Interviewer: The starting design is an antibody Fv against an AsnC/Lrp ligand binding domain-containing transcription regulator from a Candidatus Bathyarchaeota archaeon.

Target: MRAYILVDIQPGRESDILTHLATVEGIVYADVVHGAFDLVVVLEGDPETIDKTIMRIRRLPYVKKTESMLSFHPTSWEELSYELSSGTMAKSRVERT

Starting design: VH: QVQLVQSGAELKKPGSSVKVSCKASGYDIADSVMNWVKQAPGQGLEWIGRINPYFDEIHYNQDFKDKATLTVDKSTNTAYMELSSLRSEDTAVYYCARRIFTYFADWGQGTLVTVSS VL: DIQMTQSPSTLSASVGDRVTITCKASENVGTTVSWYQQKPGKAPKLLIYGASTLQTGVPSRFSGSGSGTDFTLTISSLQPDDFATYYCGQKSYYSFTFGQGTKVEVK

Structure prediction before any mutation:
Amino acid sequence: MRAYILVDIQPGRESDILTHLATVEGIVYADVVHGAFDLVVVLEGDPETIDKTIMRIRRLPYVKKTESMLSFHPTSWEELSYELSSGTMAKSRVERT
Amino acid sequence: QVQLVQSGAELKKPGSSVKVSCKASGYDIADSVMNWVKQAPGQGLEWIGRINPYFDEIHYNQDFKDKATLTVDKSTNTAYMELSSLRSEDTAVYYCARRIFTYFADWGQGTLVTVSS
Amino acid sequence: DIQMTQSPSTLSASVGDRVTITCKASENVGTTVSWYQQKPGKAPKLLIYGASTLQTGVPSRFSGSGSGTDFTLTISSLQPDDFATYYCGQKSYYSFTFGQGTKVEVK
Repeated sequence: MRAYILVDIQPGRESDILTHLATVEGIVYADVVHGAFDLVVVLEGDPETIDKTIMRIRRLPYVKKTESMLSFHPTSWEELSYELSSGTMAKSRVERT
Repeated sequence: QVQLVQSGAELKKPGSSVKVSCKASGYDIADSVMNWVKQAPGQGLEWIGRINPYFDEIHYNQDFKDKATLTVDKSTNTAYMELSSLRSEDTAVYYCARRIFTYFADWGQGTLVTVSS
Repeated sequence: DIQMTQSPSTLSASVGDRVTITCKASENVGTTVSWYQQKPGKAPKLLIYGASTLQTGVPSRFSGSGSGTDFTLTISSLQPDDFATYYCGQKSYYSFTFGQGTKVEVK
């Protein structure tokens, strides 16, 4: 299961929070973004593990708020690319957006 | 410039213990997860355990939980692994490795521990 | 509890060959796989993380692919510096598992 966590942090603390995020179990990737939120954090695990990881992220210093997006159809970019390149367009995978 | 410098080779007798050090430079050891890995002569890599000093958490591979003890001294920026009740099968090179997210980004040079009578 | 089955155990190849090494996870692990290179007497070195992301400073002839259970490391054109042993590794929530290794040696 994959989840995308949008994180809003105290301005100017992006590198500090990335250092801390690297220690959190269940996080596979994090990136600084521009927009309504400051970070995108990618989690992988079962639902209980994902929830545990979100709670740990929310307790990190400089974290103001988080919003969670769960993948209802956990398709990797590789799987989607293979289906598109093979001329097979899985209706359910394209319709997710 | 992240570096992990391990203590020198050790020659030990069965039944004794050894404490291997891993001194970190270029980052604060309190803000990272330190892992330890065993490689017996001619064999593959075997994960021993990890210590997360940020959350005060330690987890061991079940095969090592009665063998290895992991600690961190934040004031000297140094991680330690102690191996107890040494036996000949504990003869190996031991590595420390810094974890970032899901991978081991930086590795120490290794410490050879030899257990012989 | 996750097992990583790496194949082949040994591979003989020549400079210029395309080399493919596989790892199979005992269950779906998403993209939590990394690849390491180790030369005799040296520490392992990270090549690829997140199944497919190349570590900084690693030559572009190395690539990784896979998601779920099946993972592949590819060397597009083997160079003399690439004769080494390669390991996959998988991060579970609290632990880590290595594959048994693939030795790439001179044909």

How does it sit?

Designer: All structures and binding outcomes here are computed predictions, not measurements. Binder residues carry HC or LC, for heavy or light chain, and unprefixed residues are the target's. Numbering is sequential along each chain.

The Fv surrounds a helix end and the following loop. HC Arg50, HC Arg99 and LC Lys91 form salt bridges with Glu25, while HC Asn52 and HC Arg99 hydrogen-bond to Thr23's backbone. HC Phe101 lies between the helix and a strand. This is our first template, the running best on which substitutions are made.

Interviewer: What does LC Thr31→Tyr do?

Designer: It makes binding less likely, by the model. The threonine hydrogen-bonds to Glu44 through both backbone and side chain. With tyrosine there is no reliable pose, perhaps because the ring is too large for that close fit.

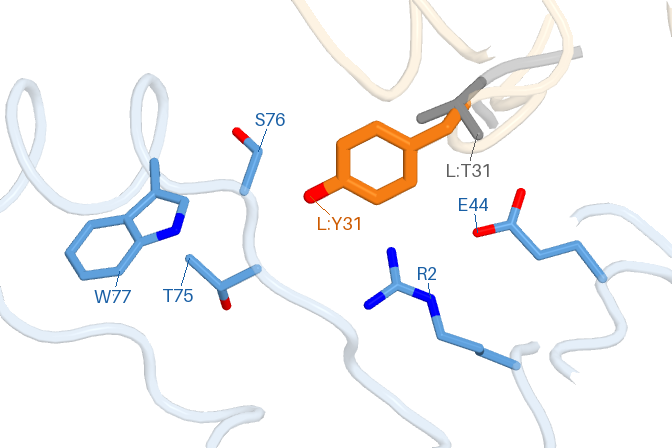
LC Thr31→Tyr near Arg2, Glu44 and Trp77, with the old side chain gray, the new one orange and target residues blue. Throughout, dashed lines are the polar contacts of just the one model drawn; the text goes by what most predictions agree on, which may be fewer bonds.

Interviewer: And LC Thr31→Arg?

Designer: This too is less likely to bind, by the model. Arginine could in principle pair with Glu44, yet no dependable placement emerges. Threonine's compact hydroxyl seems to matter more than opposite charge, and the template stays.

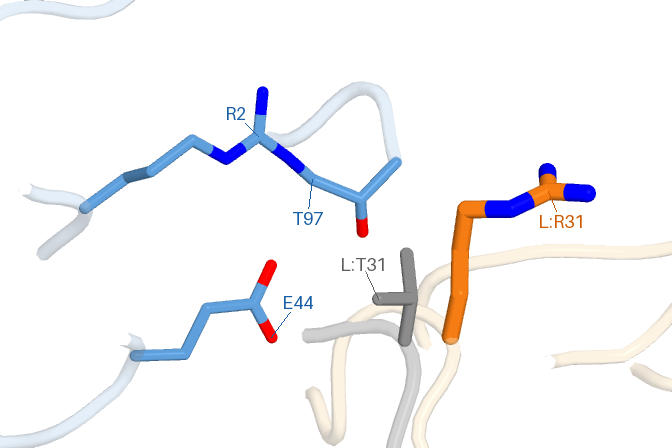
LC Thr31→Arg beside Arg2, Glu44 and Thr97.

Interviewer: What about HC Asp28→Asn/HC Tyr54→Thr?

Designer: The model finds this far more likely to bind, and it becomes the template. HC position 28 has no stable contact either way. HC position 54 trades packing against His20 and Leu60 for a hydrogen bond to Thr23. Meanwhile, LC Lys91 loses its salt bridge and HC Glu57 approaches the like-charged Glu25. The new bond may help, but this step cannot separate the substitutions.

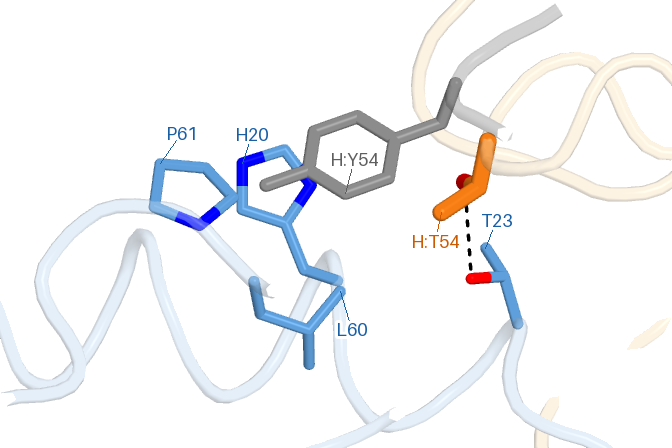
HC Tyr54→Thr with His20, Thr23 and Leu60.

Interviewer: How does LC Tyr93→Trp/LC Tyr94→Ile fare?

Designer: Predicted binding becomes far less likely. Tryptophan keeps the packing on Glu25, Gly26, Thr49 and Lys52 and extends it, but loses hydrogen bonds to Thr53 and Glu25's backbone. Isoleucine drops the bond to Lys52, and HC Phe101 leaves Tyr29. Extra bulk apparently cannot replace those polar contacts, so both tyrosines stay.

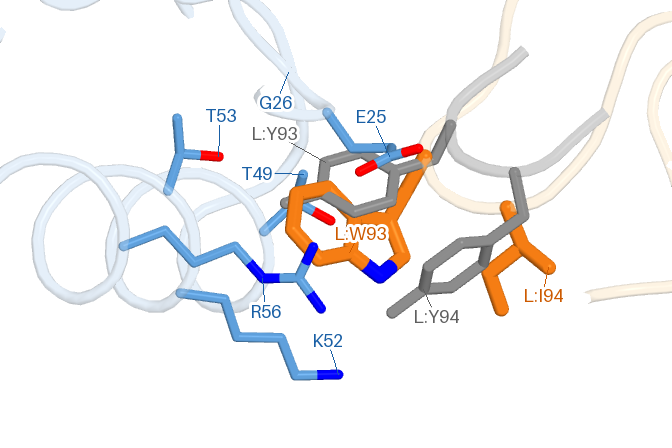
LC Tyr93→Trp/LC Tyr94→Ile with Glu25, Thr49, Lys52 and Thr53.

Interviewer: And HC Ser32→Ala/LC Lys91→Ser?

Designer: That design is far less likely to bind, by the model, and is set aside. HC position 32 grazes Thr23 before and after, and LC position 91 loses only a faint contact with Glu25. The cost may be indirect: HC Thr54 and HC Arg99 lose their hydrogen bonds to Thr23, and HC Phe101 its backbone bond to Ala22.

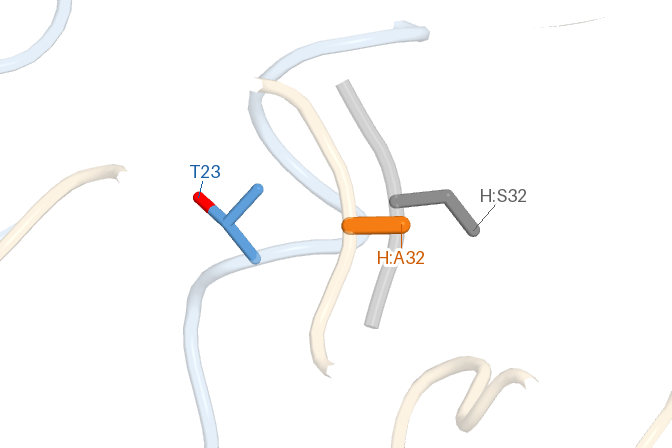
HC Ser32→Ala beside Thr23.

Interviewer: What happens with HC Thr54→Tyr?

Designer: By the model, binding is less likely. Packing on His20 and Leu60 returns, as does the LC Lys91 salt bridge. However, threonine's bond to Thr23 goes, along with hydrogen bonds from HC Asn52 and LC Tyr93 to Glu25. This isolates threonine as the better residue in this template, so it stays.

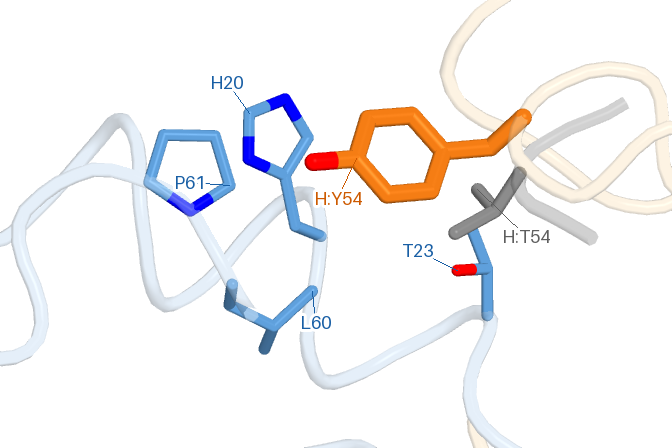
HC Thr54→Tyr with His20, Thr23 and Leu60.

Interviewer: What comes of HC Phe101→Trp/LC Tyr93→Glu?

Designer: A design the model considers far less likely to bind, so the template holds. Tryptophan keeps the Ala22 backbone bond and most of the packing, but loses Val28. Glutamate touches and hydrogen-bonds to Thr49 alone, giving up tyrosine's broad footprint. Either change could be responsible.

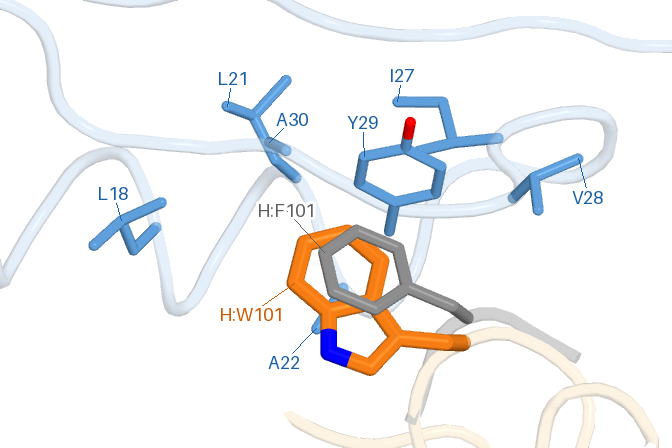
HC Phe101→Trp among Leu21, Ala22, Ile27, Val28 and Ala30.

Interviewer: And HC Phe55→Leu/LC Thr31→Glu?

Designer: Binding is far less likely in the prediction, and neither is kept. The template's ring rests on Val24 and Arg56 and its threonine bonds to Glu44, whereas the variant cannot be placed reliably. Reduced packing and repulsion from Glu44 are both plausible causes.

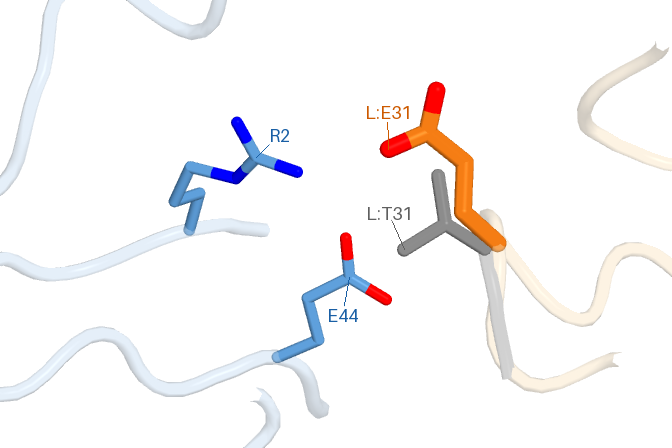
LC Thr31→Glu near Arg2 and Glu44, with the variant laid onto the template's pose.

Interviewer: What does HC Ile100→Leu do?

Designer: It makes the design more likely to bind, by the model, and is carried forward. Isoleucine only brushes Ala22, while leucine, which branches farther from the backbone, settles against it. The pose shifts, LC Lys91 regains its salt bridge, and HC Glu57 no longer crowds Glu25. Better packing and charge pairing may both contribute.

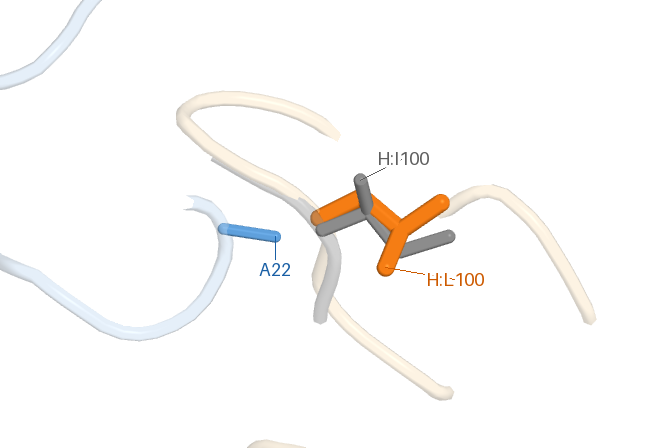
HC Ile100→Leu beside Ala22.

Interviewer: How about HC Phe55→His/HC Phe101→Gln?

Designer: The model makes this pair far less likely to bind, leaving the template unchanged. HC Phe55 covers Val24 and Arg56, and HC Phe101 covers Leu21, Ala22 and Ile27 through Ala30. No trustworthy pose remains with the more polar replacements, which probably suit these largely nonpolar surfaces poorly.

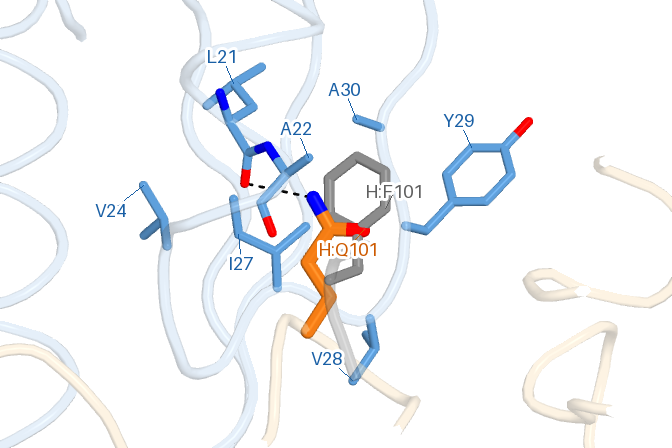
HC Phe101→Gln with Leu21, Ala22, Ile27 and Val28.

Interviewer: And LC Tyr94→Gly?

Designer: Far less likely to bind, by the model, so tyrosine stays. It only skims Glu25, Lys52 and Arg56, and glycine even adds a backbone bond to Glu25. But HC Asp31 leaves Thr19, HC Asn52 loses its bond to Glu25, and HC Thr54 its bond to Thr23. The ring may brace the wider interface, or glycine may loosen the loop.

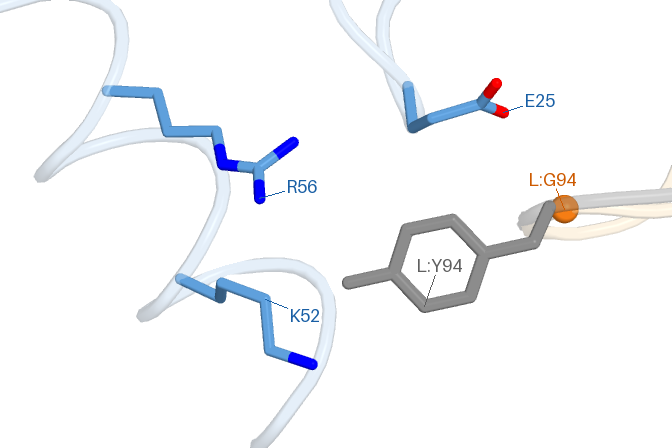
LC Tyr94→Gly near Glu25, Lys52 and Arg56.

Interviewer: What follows from HC Val33→Phe?

Designer: Modelled binding becomes far less likely, and valine is retained. It sits against Thr23, amid the central hydrogen bonds. Phenylalanine yields no convincing pose, suggesting there is too little room for a ring.

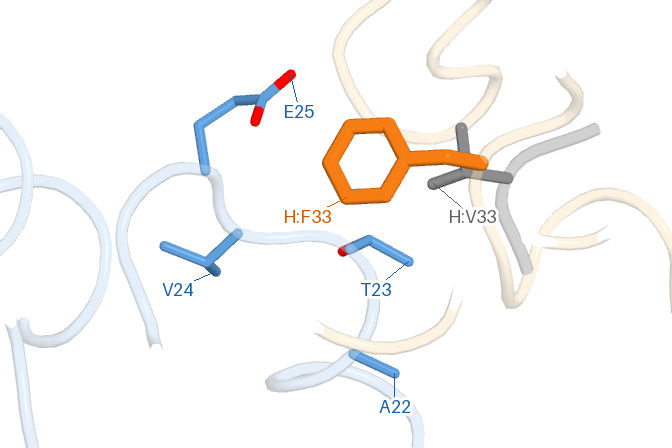
HC Val33→Phe beside Ala22, Thr23, Val24 and Glu25.

Interviewer: What about HC Phe55→Val/HC Arg99→Ser?

Designer: This variant is far less likely to bind, by the model, and is dropped. It removes both the ring on Val24 and Arg56 and the arginine linking Thr23's backbone with Glu25. Its pose is uncertain, and the two losses cannot be weighed separately.

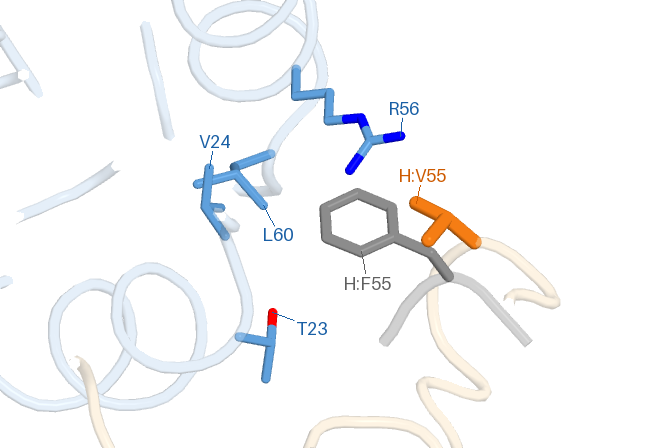
HC Phe55→Val with Val24, Arg56 and Leu60.

Interviewer: And HC Pro53→Val/HC Thr54→Tyr?

Designer: By the model, this is more likely to bind, and it becomes the template. Neither residue at HC position 53 holds a target contact. Tyrosine replaces the Thr23 hydrogen bond with packing on His20, Thr23 and Leu60, while HC Asp31 leaves Thr19 and LC Tyr93 loses its Thr53 bond. Tyrosine is unfavorable in the earlier reversal, so context appears to matter. Removing proline may let the ring settle differently, although HC Leu100 is also present now.

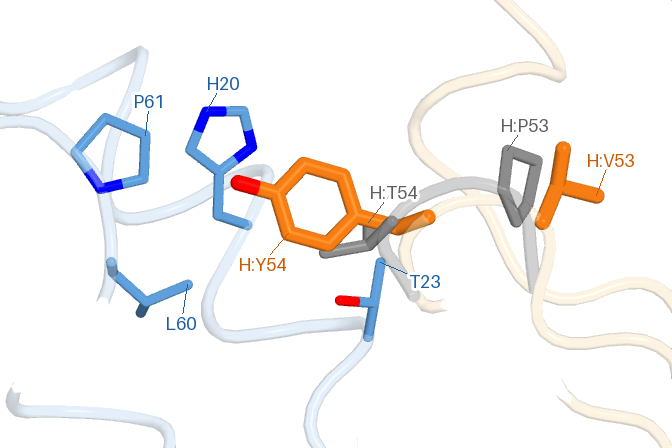
HC Pro53→Val/HC Thr54→Tyr with His20, Thr23 and Leu60.

Interviewer: How does LC Tyr93→Thr fare?

Designer: The prediction is that it is less likely to bind. Tyrosine spans Glu25, Gly26, Thr49 and Lys52, but threonine reaches only Thr49, and LC Tyr94 loses a hydrogen bond to Lys52. Threonine seems too short for this patch and is not kept.

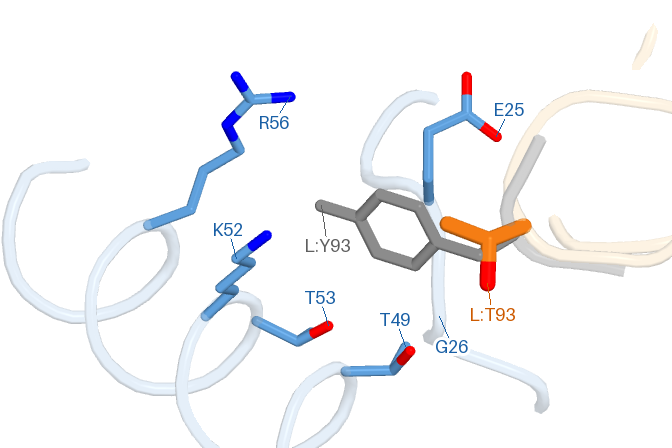
LC Tyr93→Thr with Glu25, Gly26, Thr49 and Lys52.

Interviewer: Which design is best overall?

Designer: The one carrying HC Asp28→Asn/HC Pro53→Val/HC Ile100→Leu, with HC Tyr54 restored. By the model, it is far more likely to bind than the start, and its interface is confidently predicted.

Final design: VH: QVQLVQSGAELKKPGSSVKVSCKASGYNIADSVMNWVKQAPGQGLEWIGRINVYFDEIHYNQDFKDKATLTVDKSTNTAYMELSSLRSEDTAVYYCARRLFTYFADWGQGTLVTVSS VL: DIQMTQSPSTLSASVGDRVTITCKASENVGTTVSWYQQKPGKAPKLLIYGASTLQTGVPSRFSGSGSGTDFTLTISSLQPDDFATYYCGQKSYYSFTFGQGTKVEVK

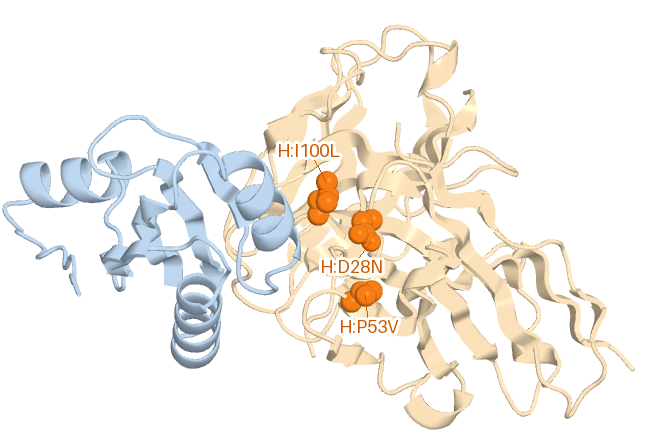
The final complex, with the target pale blue, the binder pale orange and side chains that differ from the start as orange spheres.

Interviewer: So what does this target want from a binder?

Designer: The predictions favor positive charge around Glu25, from HC Arg50, HC Arg99 and LC Lys91, with HC Asn52 and HC Arg99 holding Thr23's backbone. Around that center, they favor leucine at HC 100 against Ala22, tyrosines at LC 93 and 94, and phenylalanines at HC 55 and 101, though the evidence for the phenylalanines comes from paired substitutions. HC 54 can use threonine's hydrogen bond or tyrosine's packing, depending on its surroundings.

They also favor compact residues at two sites: valine at HC 33 against Thr23, and threonine at LC 31 against Glu44. The changes to avoid are added bulk at those two sites, charge at LC 31, and small or polar replacements for the rings at HC 55, HC 101, LC 93 and LC 94.